Scientist: A leucine on a loop of the target sits against two framework phenylalanines of a nanobody. The target is a DUF2844 domain-containing protein from Burkholderia pyrrocinia.

Its sequence is: MRISYLCRAAIIAVLAHASASHAHLGGNVSSVNTDQSVLRATRMTESAQRYTIHQMTLPRGTLVREYVSPAGVVFGVSWHGPVMPNLKQILGSYSTEAGNGAKAFREKYPGLGPVLVANSNLSMVTAGHMGGYVGHAFLRQSMPAGVTGRDIK

The starting nanobody is: QVQLQESGGGVVGPGGSLRLACAFSGRTSGIFLIAWFRQTPGEERDFVAAIFLYSDITSYGDFVEGRFTITRDNAKNTVNLQMNFLKPEDTADYYCAAINVSGGRPTAAYWGQGTQVTVSS

This is the structural model for those sequences.
């Protein structure tokens, strides 16, 4: 009988293919699973009234939090710990914009230490140095009503 | 325009404490960062501490070594710098600045007039 193991195999293959091509900040909630795998992190999930927090603990102790709206969008990320997280991974397609903004900020304010990037959508703050890194990034246009940058900590 | 006024400077002995305040007014809704700098004659300004007003993230210059704490008082529109265990090397004019970024690019900084801290033996 040659009826159709192909339909179920094709469905599985489609799901696997779809999960391989997403950005993290500004991405779907599924991008948190990819970040956990790539960062080799343990994960906890916490629900608040206006969003869900996925807290990941990296192997060397840095905490990373990803904030997900009710619409399923990762609108914010934060980090605190002894090692800088892989920002290219957790910022996704916003990593180039964040990097360019950081370069411009450092050129204008050499020796300031902390960095601020802000435009109509992306906001990012980085601070600290070896042993004590802290920061966050968020997408103002994707934030749930009543949520501010202070919530992303 | 943002206006800044420092206060709380003075003379103390080594190991003493001072609390500086930076009062800000004007168009404060656009301020993203308040920072403290210090300067001795003939030198460039050194970064002391910063606080991001919309995130409460803080940062300190290396020489602070845990001795200073920057905090915000939203009710008074002030940012405070608590300075403990003061050393003669901390003698300087202390300035606060408001730093903004607009359109993805840094804008001009606004500076106060400074307050003198003297740590004398």
């Amino acid at each position: 009988m040659r009826i159709s193991y192909l339909c179920r195999a094709a469905i599985i293959a489609v799901l696997a293919h779809a999960s391989a091509s997403h950005a993290h900040l500004g991405g779907n909630v599924s991008s948190v699973n990819t970040d956990q795998s790539v960062l080799r992190a343990t994960r906890m999930t916490e629900s608040a009234q206006r969003y869900t927090i996925h807290q990941m603990t990296l192997p060397r102790g840095t905490l990373v939090r990803e904030y997900v709206s009710p619409a399923g969008v990762v609108f914010g990320v934060s980090w605190h710990g002894p090692v800088m997280p892989n920002l290219k991974q957790i910022l996704g397609s916003y990593s180039t914009e964040a990097g360019n903004g950081a370069k411009a900020f450092r050129e204008k304010y050499p020796g300031l230490g902390p960095v601020l990037v802000a435009n109509s959508n992306l906001s990012m703050v980085t601070a600290g140095h070896m042993g004590g890194y802290v920061g966050h990034a968020f997408l103002r246009q994707s934030m749930p009503a009543g949520v501010t940058g202070r919530d992303i900590k | 325009q943002v206006q800044l006024q420092e206060s709380g400077g003075g003379v103390v002995g080594p190991g003493g404490s001072l609390r500086l305040a930076c009062a800000f007014s004007g168009r404060t809704s656009g301020i993203f960062l308040i920072a403290w700098f210090r300067q001795t004659p003939g030198e460039e300004r050194d970064f002391v501490a910063a606080i991001f007003l919309y995130s409460d993230i803080t940062s300190y210059g290396d020489f602070v070594e845990g001795r200073f704490t920057i905090t915000r008082d939203n009710a008074k529109n002030t940012v405070n710098l608590q300075m403990n265990f003061l050393k003669p090397e901390d003698t300087a004019d202390y300035y606060c600045a408001a730093i903004n970024v607009s359109g993805g690019r840094p804008t001009a900084a606004y500076w106060g007039q400074g307050t003198q801290v003297t740590v004398s033996s």

How do they meet?

Colleague: That leucine is L112, against binder F37 and F47, numbering each chain sequentially rather than by an antibody scheme. CDR2 lies across the target's strands around V125, while CDR3 reaches target F105, Y109 and A118. Every structure here, and every gain, loss or tie, is computed rather than measured. Each candidate is compared with the incumbent, the best design so far.

Scientist: What comes of L33→I in CDR1 with A109→V in CDR3?

Colleague: The modelled interface deteriorates. Binder L33 grazes target F105 and L112, whereas isoleucine grazes F105 and L116. Valine rests on target Y109 as alanine does, but binder V101 loses target A118. Neither mutation can be blamed alone.

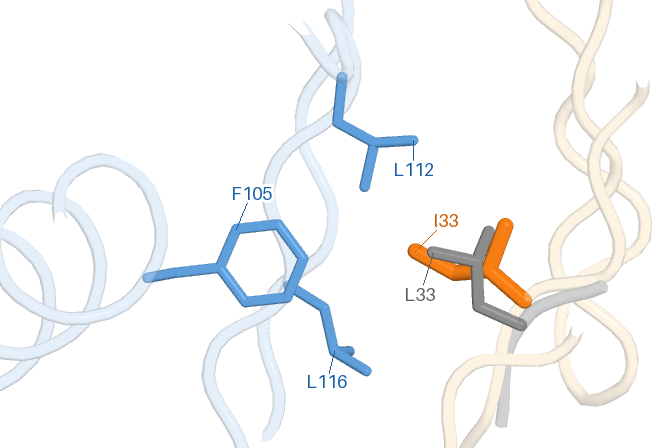
L33→I near target F105, L112 and L116, with the old side chain gray, the new one orange and target residues blue. Each close-up shows one of several predicted models, with close polar atoms joined by dashes; the text goes by what most predictions agree on, which may be fewer bonds.

Scientist: And I57→S with S59→D, both in CDR2?

Colleague: The calculation strongly disfavors them. In the incumbent, I57 covers target V125, V134, G135 and H136, and S59 meets target P114. The candidate cannot be placed reliably. Removing a hydrophobic side chain while adding charge plausibly suits this largely nonpolar patch poorly.

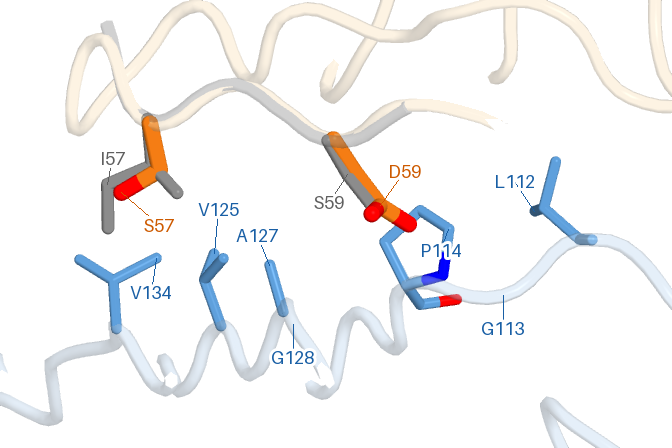
I57→S and S59→D on the earlier pose, with target L112, P114, V125 and V134.

Scientist: What about S102→G in CDR3?

Colleague: It is predicted to diminish binding. Serine only brushes target A118, glycine has no lasting contact, and the pose changes. So small a contact explains little, though glycine may loosen the loop.

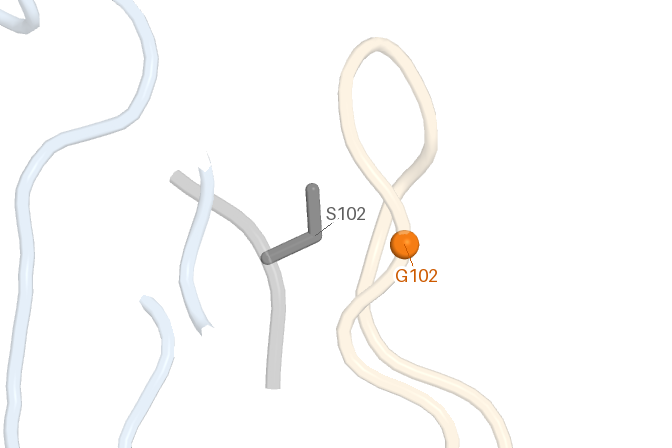
S102→G, with the old binder laid onto the new pose.

Scientist: How does I57→L fare in CDR2?

Colleague: It is inferior by the score. Leucine keeps target V125 and G135 but gives up V134 and H136, although binder D56 gains target R150. The two side chains are similarly hydrophobic, so shape and coverage of the strands probably matter.

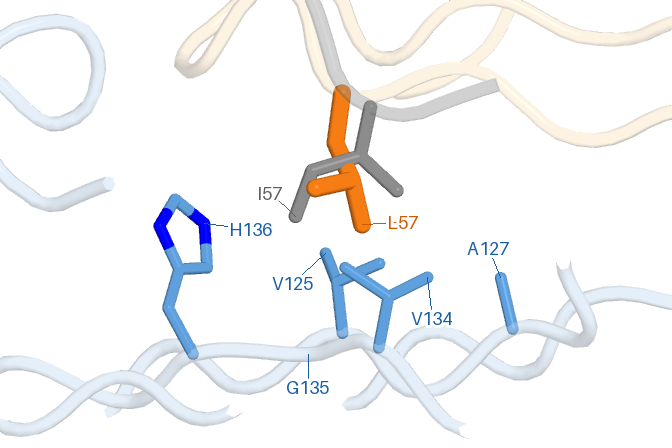
I57→L beside target V125, V134, G135 and H136.

Scientist: What does G104→V do in CDR3?

Colleague: The modelled interface deteriorates sharply. Glycine makes a backbone-to-backbone hydrogen bond with target A118, and with valine no dependable pose emerges. Branching right beside the backbone might disturb that pairing, but this is only an inference.

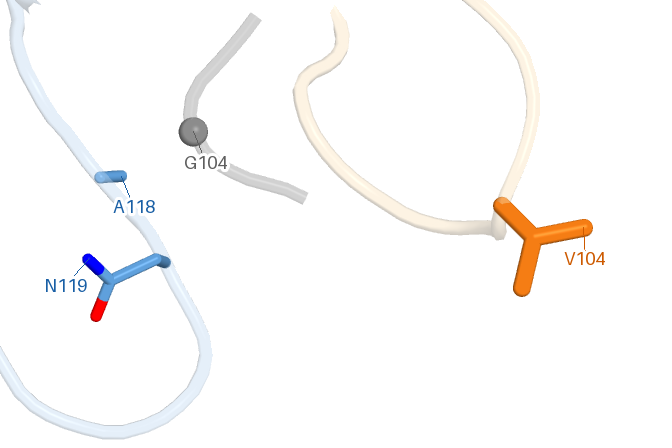
G104→V on the earlier pose, near target A118 and N119.

Scientist: And I31→A in CDR1?

Colleague: This candidate is far superior by the score and becomes the incumbent. Isoleucine has no consistent partner, whereas alanine settles against target L116. The smaller side chain may let the loop sit closer to that hydrophobic strand residue.

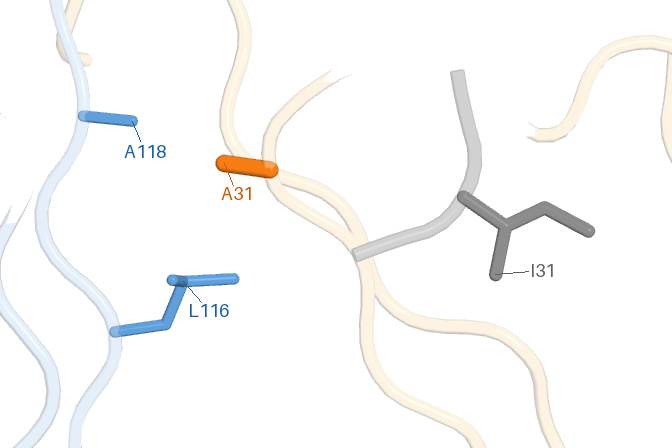
I31→A near target L116 and A118, with the old binder laid onto the new pose.

Scientist: What happens with L33→K in CDR1 and G104→Y in CDR3?

Colleague: They are predicted to diminish binding greatly. The incumbent has L33 against target L116 and G104 bonded to target A118, while the candidate has no trustworthy placement. Burying lysine's charge could be costly, but tyrosine's share cannot be separated out.

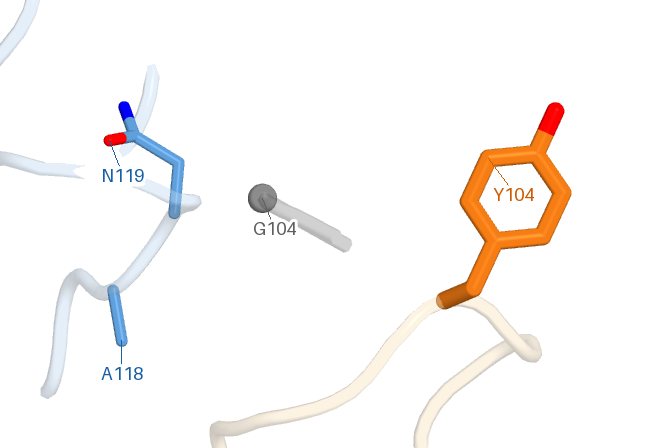
G104→Y on the earlier pose, near target A118 and N119.

Scientist: How about G103→N in CDR3?

Colleague: The calculation is indifferent, so glycine stays. Glycine skims target A118, and asparagine skims both A118 and N119, apparently too lightly to matter.

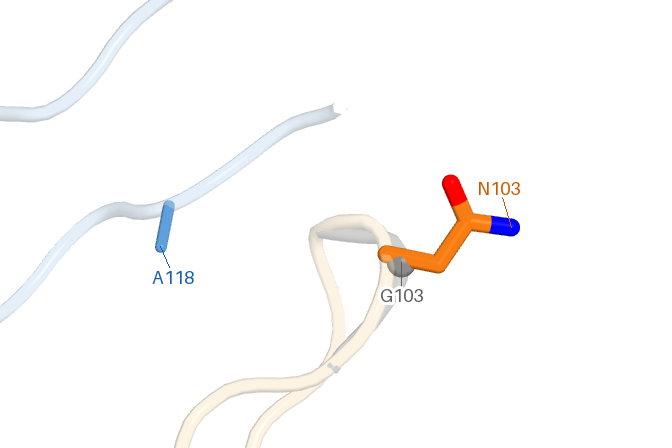
G103→N beside target A118.

Scientist: What of Y54→E in CDR2 with G104→F in CDR3?

Colleague: The modelled interface improves, and both are carried forward. Glutamate keeps the backbone hydrogen bond to target R150, leans on F138 and forms a salt bridge with R140. Phenylalanine preserves the backbone bond to target A118 while nestling among E97, V117, A118, N119 and L122, so there is room for a ring here. Binder V101 also gains target V117. Charge pairing and added packing could both help, and neither mutation earns sole credit.

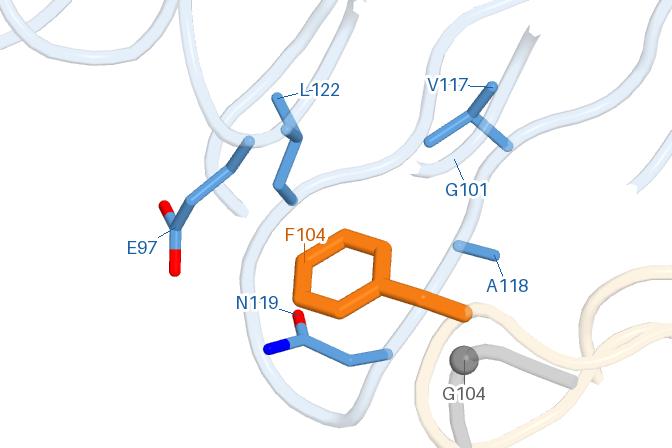
G104→F among target E97, V117, A118, N119 and L122.

Scientist: And N100→Q in CDR3?

Colleague: Predicted binding is about the same, and asparagine remains. Neither amide holds a contact with the target. Elsewhere, binder E54 gains a hydrogen bond to target S123, while binder T107 and A109 lose their backbone bonds to target Y109.

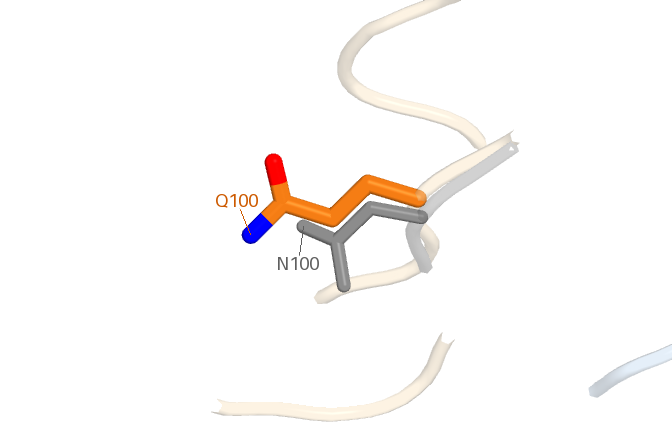
N100→Q on the binder.

Scientist: What does F52→S do in CDR2?

Colleague: It roughly ties by the score and is not kept. The ring lies on target P114, L116 and V125, whereas serine scarcely reaches V125. Binder L33 and A50 pick up target P114, and binder E54 bonds to target S123, which may compensate.

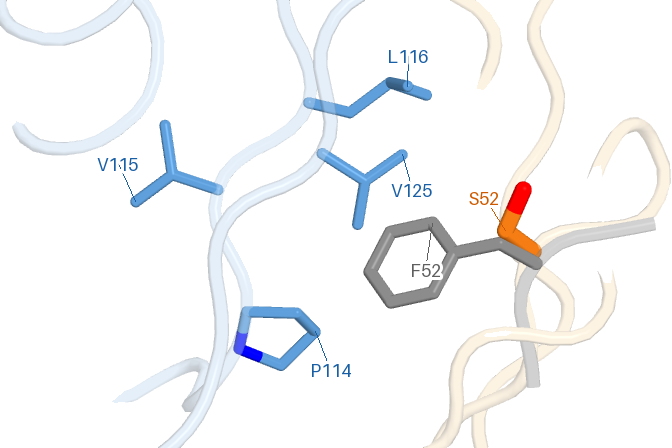
F52→S beside target P114, V115, L116 and V125.

Scientist: How does V101→R fare in CDR3?

Colleague: It is heavily disfavored by the calculation. Valine fits among target F105, L116, V117 and A118, while arginine ends up near target R140, another positive charge. Binder A31 and L33 also lose target L116, though binder F32 gains it. Exchanging hydrophobic packing for repulsion is the likely cost.

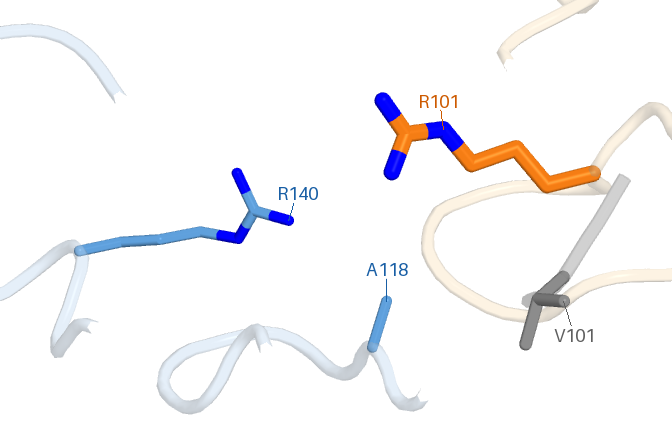
V101→R near target A118 and R140, with the old binder laid onto the new pose.

Scientist: And T107→L in the same loop?

Colleague: The modelled interface holds about level, so threonine stays. Both residues hydrogen-bond to target Y109 through their backbone, which probably explains why the side chain matters little.

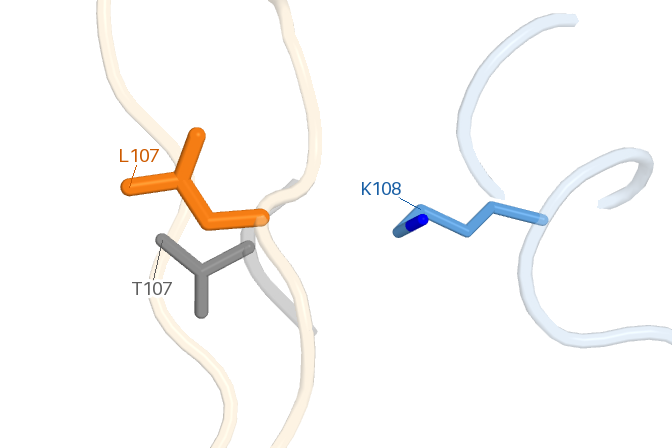
T107→L beside target K108.

Scientist: What about S59→Y in CDR2?

Colleague: The calculation has no real preference, and the incumbent stands. Serine touches target P114 and hydrogen-bonds to the backbone of G128. Tyrosine gives up that bond but spreads over P114, V125, A127 and V134. Binder E54 and S55 gain contacts while L33 and F52 lose some, so the changes may cancel.

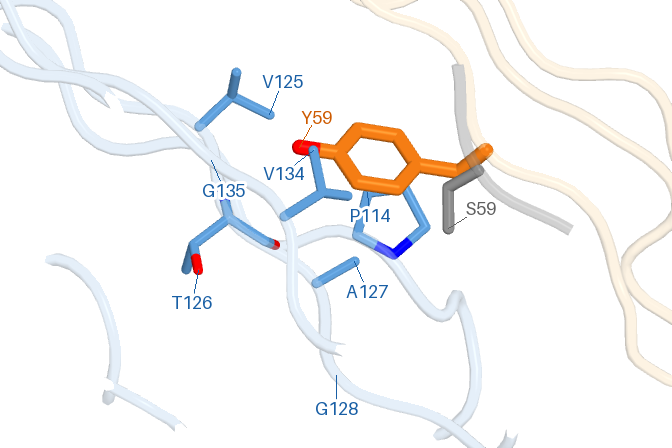
S59→Y with target P114, V125, A127, G128 and V134.

Scientist: What comes of I57→F in CDR2?

Colleague: It is predicted to boost binding and is adopted. Here isoleucine meets target V125, G135 and H136, and phenylalanine adds T126, A127 and V134. Nearby, binder L33 and A50 take over target P114 from binder F52, with L33 leaving target F105 and L116. A broad ring seems to suit these strands, consistent with leucine covering less and faring worse.

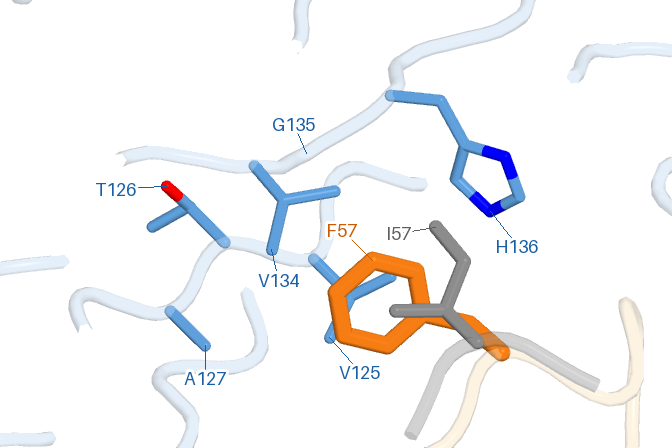
I57→F with target V125, T126, A127, V134, G135 and H136.

Scientist: And S102→Y with F104→L, both in CDR3?

Colleague: Predicted binding hardly changes, and neither is retained. Tyrosine, like serine, only grazes target A118. Leucine keeps the backbone bond to A118 and still meets E97 and N119, but loses the ring's other packing, and binder V101 loses target V117. In this pairing, at least, the ring appears dispensable.

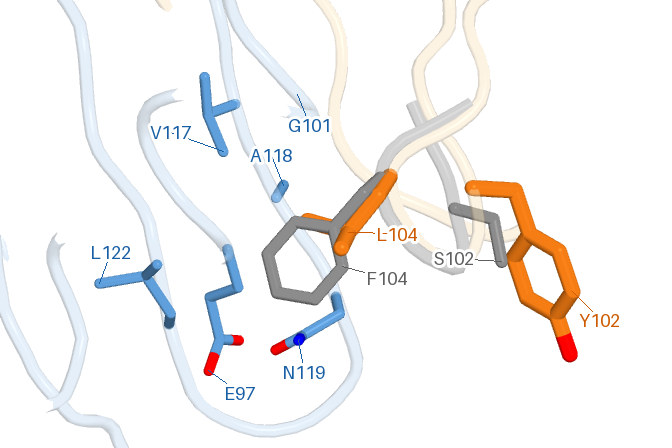
S102→Y and F104→L, with target E97, V117, A118, N119 and L122.

Scientist: Which design is best overall?

Colleague: The one carrying I31→A, Y54→E, I57→F and G104→F. It is far superior to the start by the score, and its interface is confidently predicted.

Its sequence is: QVQLQESGGGVVGPGGSLRLACAFSGRTSGAFLIAWFRQTPGEERDFVAAIFLESDFTSYGDFVEGRFTITRDNAKNTVNLQMNFLKPEDTADYYCAAINVSGFRPTAAYWGQGTQVTVSS

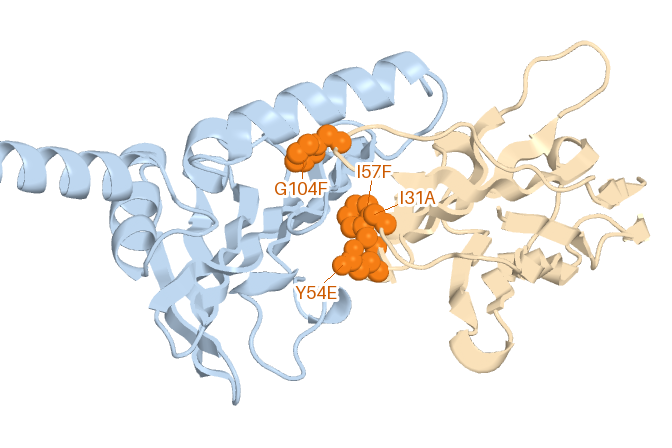
The whole final complex, target pale blue and binder pale orange, with side chains that differ from the start as orange spheres.

Scientist: So what does this target want from a binder?

Colleague: The predictions favor a hydrophobic center with polar partners around it. Binder L33, F37 and F47 gather around target L112, and an aromatic ring at binder 57 spans the strands bearing V125 and H136. In CDR3, nonpolar I99, V101 and P106 surround target F105. Binder 104 bonds to the backbone of target A118 and accommodates phenylalanine or leucine in the combinations tried. At binder 31, small alanine is favored over isoleucine, although its contact with target L116 is not among those of the final model. Acidic binder E54 and D56 pair with target R140 and R150.

The predictions disfavor arginine at binder 101, valine at 104, glycine at 102 and leucine at 57. They also go against the combinations that put lysine at 33, or serine at 57 with aspartate at 59, which suggests keeping charge off the target's nonpolar surface.